Researcher: The target is a DUF1409 domain-containing protein from Panicum miliaceum, possibly just one domain of it.

Target: MSSFTSDDVRAKLESMRTLLQDDIGRLVEDASPIRRLFNEIKGRIPEEVSENLAYAAYIEHMQIPVSRALRHMADRAQMAKTLEEVDSYKHRAQEVHHRINFLENCRPDIVGAIDRLKRRRAELVKEME

Starting minibinder: MSRRERLRRALLPLAEAHFEAELAYAAIDVYLENGPDSGEPIREVVREIRRERRDAVRRIRAL

Structure prediction before any mutation:
């Protein structure tokens, strides 16, 4: 396989990629596995890669607002079930429905964006060959 | 604080965290595929992700 980077650095990058696919709540709760790998390789990778990895290595600083957001989403899912029983509250039900649809669409959109980026990356790699 | 504002406050940091992880993932992918010549492909992918981030933040603020 290509030796443009050491097998050690490549293996660590692959491990980081796997960790980054984990649930976002887990990532912000404890990013130390990612941070450890990043610190072991950051001087041995290009600046463009390092700059984009650094924010993920310290994603823990977002733990409080992300955990609160995830709890808020869970509370809203529970509330949406309750509000299905209140037809006379049409204005509120429309607002809650809109927010639930937006939340559900955000998750698939992010996953879709990753998939599109993987395809775009592959296209760019082929164009450079 | 209104229910809309509470929703916006909850969604913004969640979206930001997802985009930070996405940026890191994409940079690794491009580097592993391109090697030393990955600078421009990484910058291009990062610009695209940042554009999508801007659009997502705009939608969240419009709630």
């Amino acid at each position: 396989m290509s030796s443009f980077t050491s097998d050690d650095v490549r293996a660590k990058l692959e491990s980081m990629r796997t960790l980054l696919q984990d649930d976002i709540g887990r990532l912000v709760e404890d990013a130390s596995p990612i941070r450890r790998l990043f610190n072991e390789i950051k001087g041995r990778i290009p600046e463009e890669v390092s700059e984009n990895l650094a924010y993920a290595a310290y994603i823990e600083h977002m733990q409080i607002p992300v955990s609160r957001a995830l709890r808020h989403m869970a509370d809203r899912a529970q509330m949406a079930k309750t509000l299905e029983e209140v037809d006379s509250y049409k204005h509120r039900a429309q607002e809650v429905h809109h927010r639930i649809n937006f939340l559900e669409n955000c998750r698939p959109d992010i996953v879709g964006a990753i998939d599109r980026l993987k395809r775009r990356r592959a296209e760019l790699v082929k164009e450079m060959e | 604080m209104s229910r809309r504002e509470r929703l916006r406050r909850a969604l913004l940091p969640l979206a930001e965290a997802h985009f930070e992880a996405e940026l890191a993932y994409a940079a690794i992918d491009v580097y592993l595929e391109n090697g030393p010549d990955s600078g421009e492909p990484i910058r291009e992918v990062v610009r695209e992700i940042r554009r999508e981030r801007r659009d997502a933040v705009r939608r969240i603020r419009a709630l």

How does the binder sit?

Modeller: Its first helix lies along the target's helices. Binder Leu14, Ala17, Ile28 and Tyr31 meet largely nonpolar surfaces, while Asp29 and Arg43 form salt bridges with target Arg17 and Glu48. All structures and binding outcomes here come from prediction, not measurement.

Researcher: What does E20F do? Binder Glu20 rests against target Tyr55.

Modeller: The variant is predicted to bind better and becomes the best design so far. Phe20 keeps Tyr55 and adds target Tyr58, Ile59 and Met62. This aromatic, greasy patch probably suits a ring better than a carboxylate.

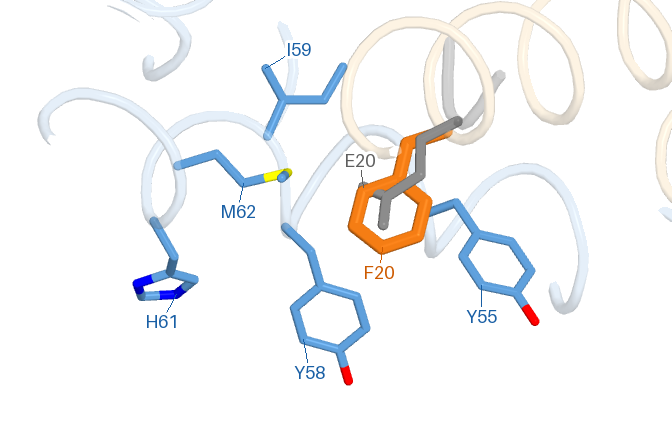
E20F beside target Tyr55, Tyr58, Ile59 and Met62, with the old side chain gray, the new one orange and target residues blue. In every panel, a dashed line is a polar contact in that particular model; the text goes by what most predictions agree on, which may be fewer bonds.

Researcher: And L23P? Binder Leu23 now touches target Tyr55 too.

Modeller: Predicted affinity falls sharply, so Leu23 stays. Pro23 meets target Asn52 instead, and binder Phe20 loses target Tyr58. Proline lacks a backbone amide hydrogen and likely distorts the binding helix.

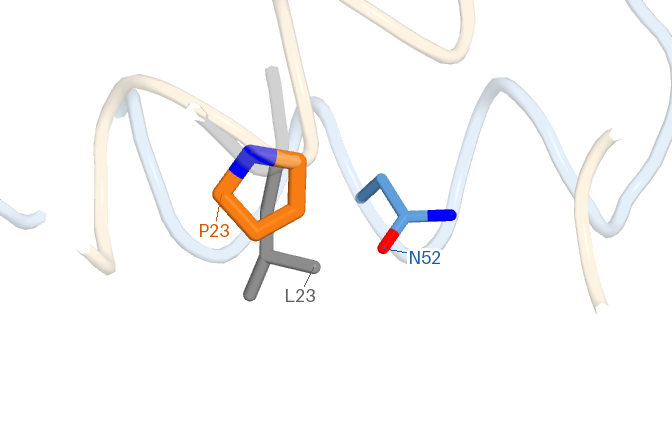
L23P with target Asn52.

Researcher: What about A10V+I42F? Binder Ala10 contacts target Ala69, and Ile42 contacts target Val49.

Modeller: Predicted binding is essentially unchanged, and neither is kept. Val10 adds target Leu70, and Phe42 moves to target Asn52 and Tyr55. The pose shifts and binder Leu14 loses target Leu70 and Met73, so gains may offset losses.

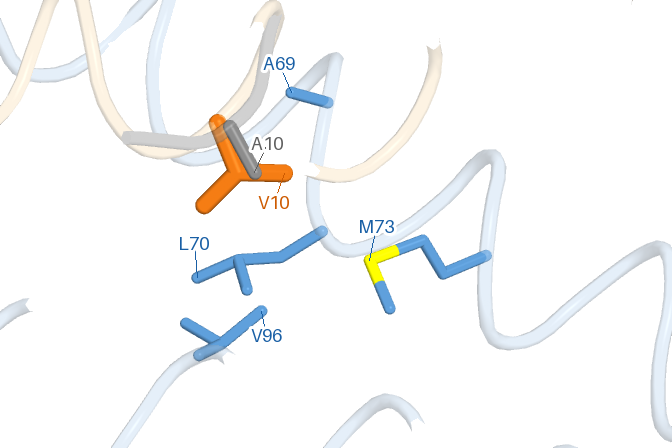
A10V near target Ala69, Leu70 and Met73.

Researcher: And A10D+A24M? Binder Ala10 still meets target Ala69, while Ala24 touches target Leu20 and Ala56.

Modeller: Predicted affinity rises, and both carry forward. Asp10 hydrogen-bonds to target His72, and Met24 extends to target Ile34, Leu53 and Tyr55. A polar partner for histidine and fuller nonpolar packing are both plausible reasons, but their contributions can't be separated.

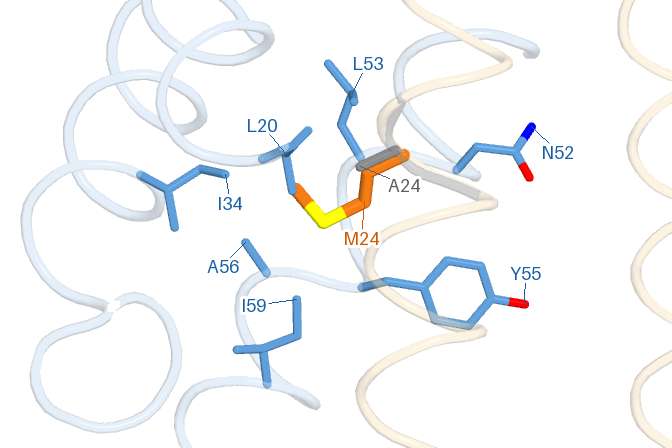
A24M among target Leu20, Ile34, Leu53, Tyr55 and Ala56.

Researcher: What of E22F+V45S? Neither binder residue has a steady contact with the target.

Modeller: The pair is predicted to be neutral and is dropped. In a shifted pose, Phe22 reaches target Ile110 and Ala113, and Ser45 hydrogen-bonds to target Arg121. These contacts outside the main site seem to add little.

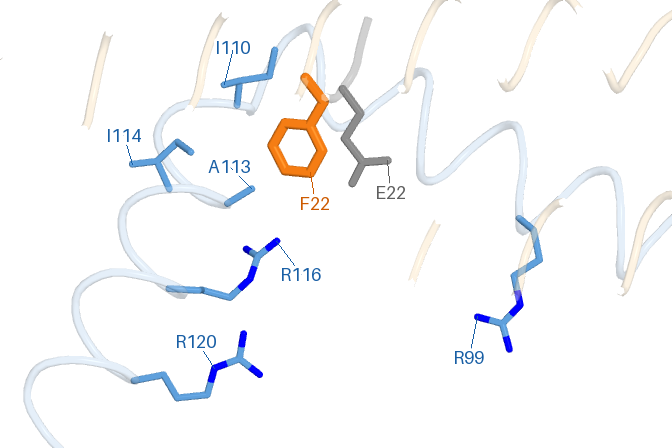
E22F near target Ile110 and Ala113.

Researcher: How does L14V fare? Binder Leu14 lies against target Leu70 and Met73.

Modeller: Predicted affinity holds about level, and Leu14 remains. The shorter valine keeps Leu70 but loses Met73, suggesting that this contact is dispensable.

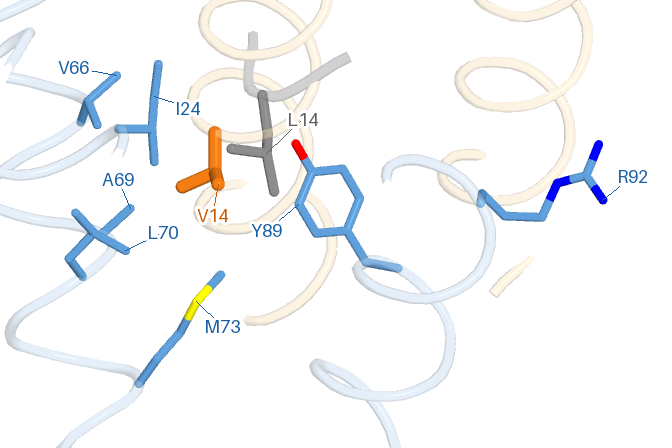
L14V with target Leu70 and Met73.

Researcher: And R3Y+A27Y? Binder Arg3 has no steady partner, and Ala27 touches target Asn52.

Modeller: This variant is predicted to bind much worse and is discarded. Tyr3 hydrogen-bonds to target Arg76 and Tyr27 to target Asn52, but the pose shifts and binder Phe20 loses target Ile59. A bulky ring at 27 may push the helix out of place, though neither substitution is tested alone.

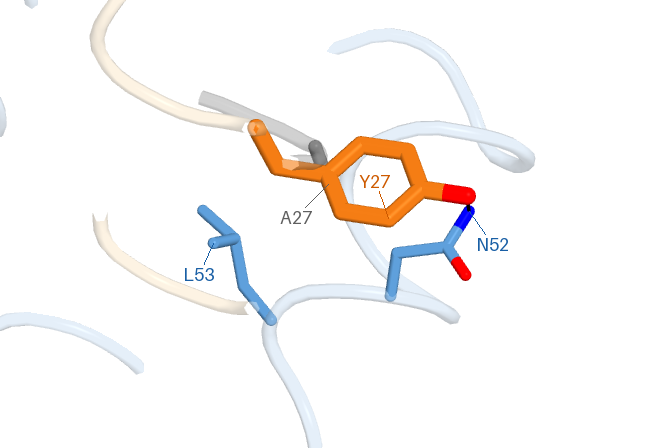
A27Y beside target Asn52 and Leu53.

Researcher: What happens with P13T+E16Q? Binder Pro13 contacts target Pro65, and Glu16 contacts target Met62.

Modeller: Predicted binding is improved, making this the best design so far. Thr13 touches target Pro65, Val66 and Ala69, while Gln16 keeps Met62. The pose shifts, bringing binder Leu7 and Leu11 against target Met73. Removing a helical proline may help the helix settle, and removing a charge may suit Met62; either could be responsible.

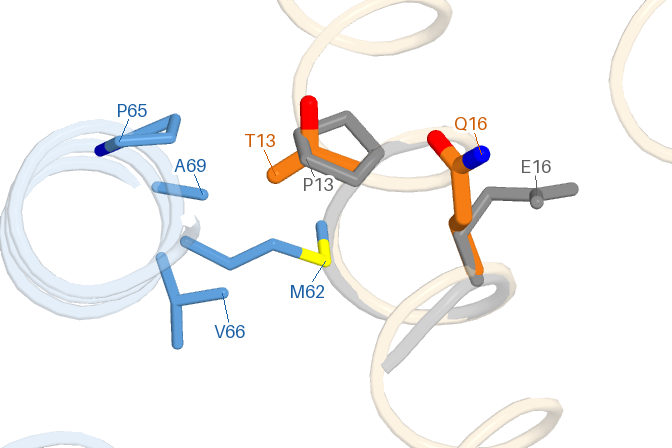
P13T+E16Q with target Met62, Pro65, Val66 and Ala69.

Researcher: And A21V? Binder Ala21 only grazes target Leu20, Ile24, Leu27 and Ile59.

Modeller: It is predicted to be neutral, so alanine stays. Val21 meets Leu20 more firmly, but binder Met24 loses target Ile34, perhaps an even trade.

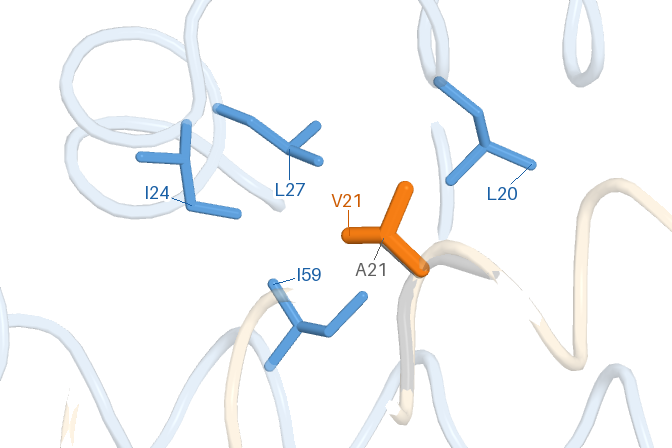
A21V among target Leu20, Ile24, Leu27 and Ile59.

Researcher: What about L14I+M24A? Binder Leu14 touches target Ala69, Leu70 and Met73; Met24 touches target Leu20, Ile34, Leu53, Tyr55 and Ala56.

Modeller: Predicted binding barely changes, and neither is adopted. Ile14 loses Met73, while Ala24 loses Ile34 and Tyr55. Methionine's reach seems inessential here, which cautions against crediting it with the earlier gain.

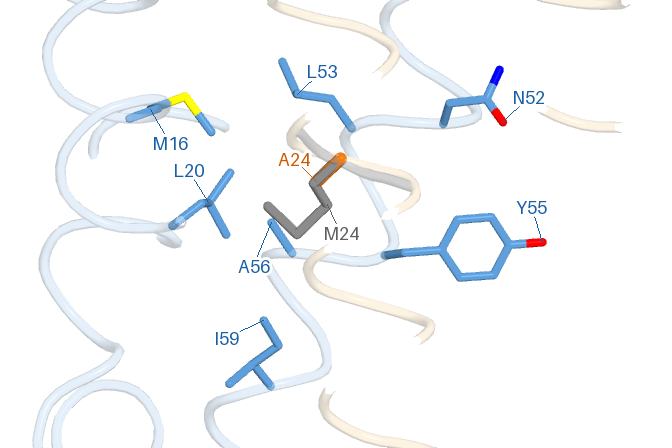
M24A near target Leu20, Leu53, Tyr55 and Ala56.

Researcher: And R6Y+L32I? Binder Arg6 sits near the similarly charged target Arg76, and Leu32 contacts target Arg10 and Leu13.

Modeller: Predicted affinity stays much the same, so both are left out. Tyr6 only brushes Arg76, and Ile32 trades its contacts for target Met1. Any relief of repulsion may be small, or offset by lost packing.

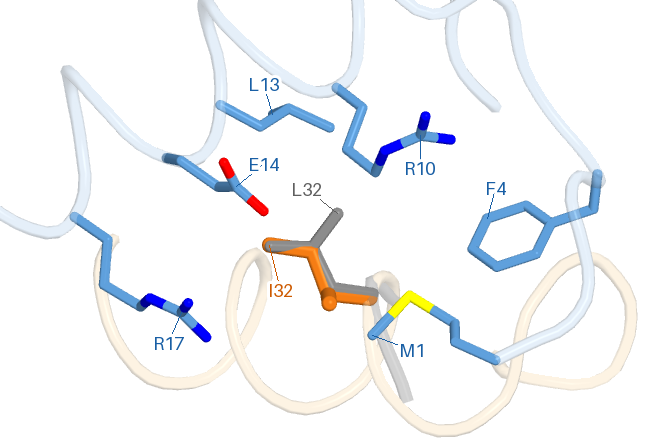
L32I with target Met1, Arg10 and Leu13.

Researcher: What does M24W do? Binder Met24 still occupies the pocket around target Leu20, Ile34 and Leu53.

Modeller: It is computed to be strongly unfavorable, and methionine stays. Trp24 adds target Met16 and Ile59 and a hydrogen bond to the backbone of target Leu53, while losing target Tyr55. The contacts alone don't explain the drop. Since alanine and methionine both fit, the rigid indole may be too bulky.

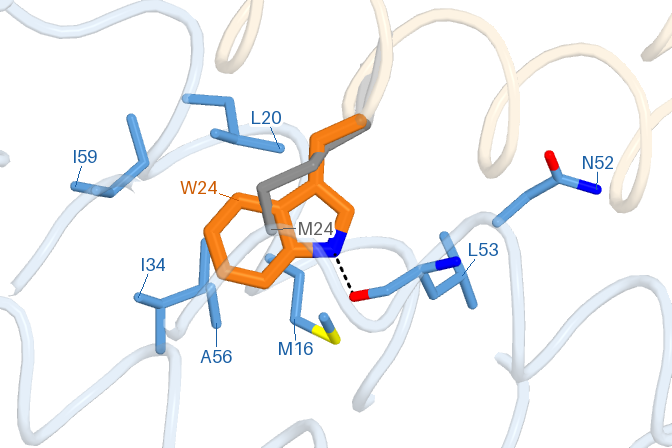
M24W among target Met16, Leu20, Ile34, Leu53 and Ile59.

Researcher: And D10T+F20W? Binder Asp10 touches target Ala69, hydrogen-bonds to His72 and now forms a salt bridge with Arg76. Binder Phe20 covers target Tyr55, Tyr58, Ile59 and Met62.

Modeller: Together they are predicted to be neutral and aren't retained. Thr10 keeps the hydrogen bond and adds target Met73, but loses the salt bridge. Trp20 covers the same patch. Apparently the charge is optional and either ring serves.

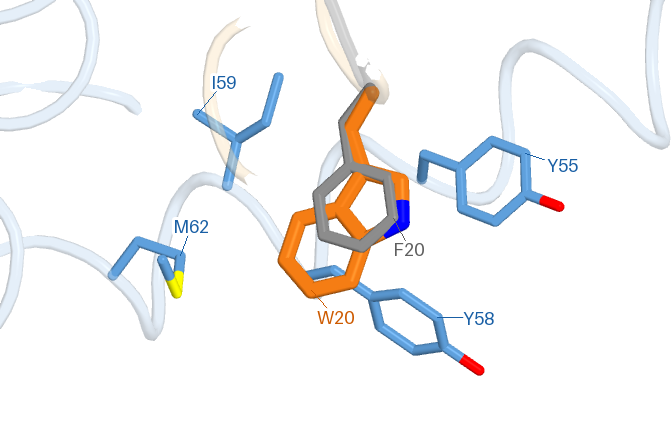
F20W against target Tyr55, Tyr58, Ile59 and Met62.

Researcher: What of R50Y? Binder Arg50, on the second helix, just skims target Tyr55.

Modeller: Predicted binding is effectively unchanged, and Arg50 remains. Tyr50 makes equally faint contact, so the position is probably too peripheral to matter.

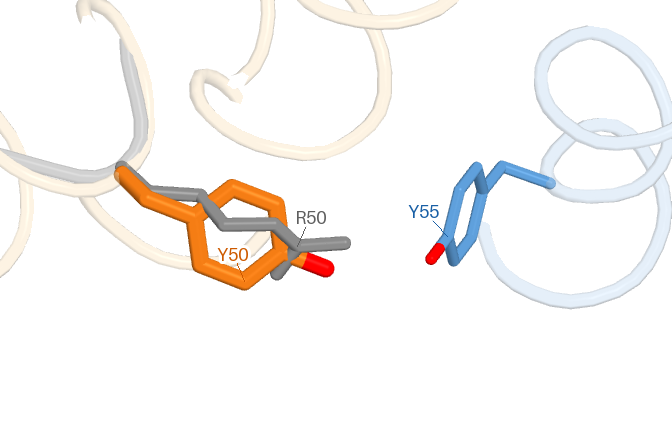
R50Y near target Tyr55.

Researcher: And L32F? Binder Leu32 still meets target Arg10 and Leu13.

Modeller: The substitution is predicted to be neutral and isn't kept. Phe32 adds target Glu14 and Arg17, but these charged neighbours probably offer a ring little extra hydrophobic burial.

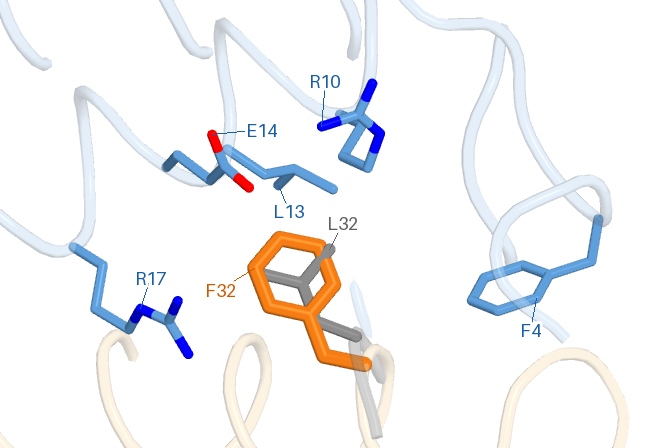
L32F with target Arg10, Leu13, Glu14 and Arg17.

Researcher: What about I28R+L32R? Binder Ile28 sits among target Leu13, Met16, Arg17 and Leu53, with Leu32 against target Arg10 and Leu13.

Modeller: Predicted binding is greatly reduced, and both are rejected. No reliable pose emerges, so the new contacts are unknown. Positive charges probably fit poorly on nonpolar surface flanked by target arginines, though neither substitution can be singled out.

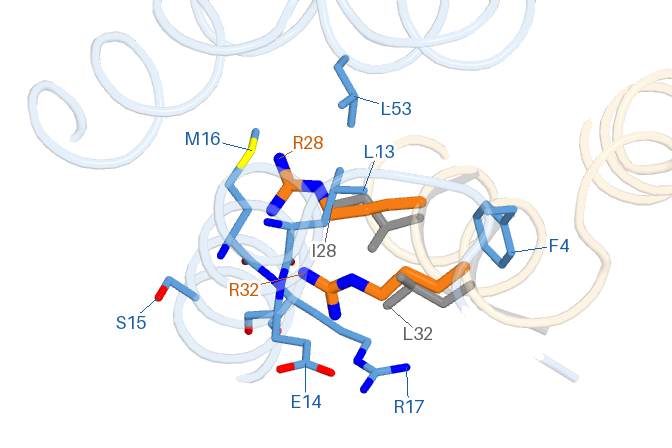
I28R+L32R laid onto the earlier pose, near target Leu13, Met16, Arg17 and Leu53.

Researcher: Which design is best overall?

Modeller: The one carrying A10D+P13T+E16Q+E20F+A24M. It is predicted to bind far better than the start, with a confidently modelled interface.

Final binder: MSRRERLRRDLLTLAQAHFFAELMYAAIDVYLENGPDSGEPIREVVREIRRERRDAVRRIRAL

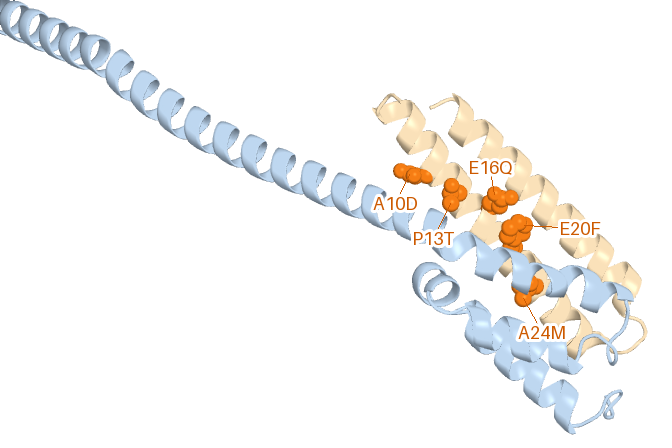
The final complex, with the target pale blue, the binder pale orange and side chains that differ from the start as orange spheres.

Researcher: So what does this target want from a binder?

Modeller: The predictions favor an unbroken helix with a mostly nonpolar face. Binder position 20 suits an aromatic ring against target Tyr55, Tyr58, Ile59 and Met62, the only gain traced to a single substitution. Position 24 accepts alanine or methionine, 14 takes aliphatic side chains, and 32 tolerates several hydrophobic ones. Position 10 suits a small hydrogen-bonding partner for target His72, while Thr13 and Gln16 are favored as a pair.

Binder Ile28 and Tyr31 hold the surface around target Leu13, and Asp29 and Arg43 supply salt bridges, though none of these is tested alone. The predictions argue against proline at 23, tryptophan at 24, paired tyrosines at 3 and 27, and paired arginines at 28 and 32. Extra contacts at the edges bring little predicted benefit.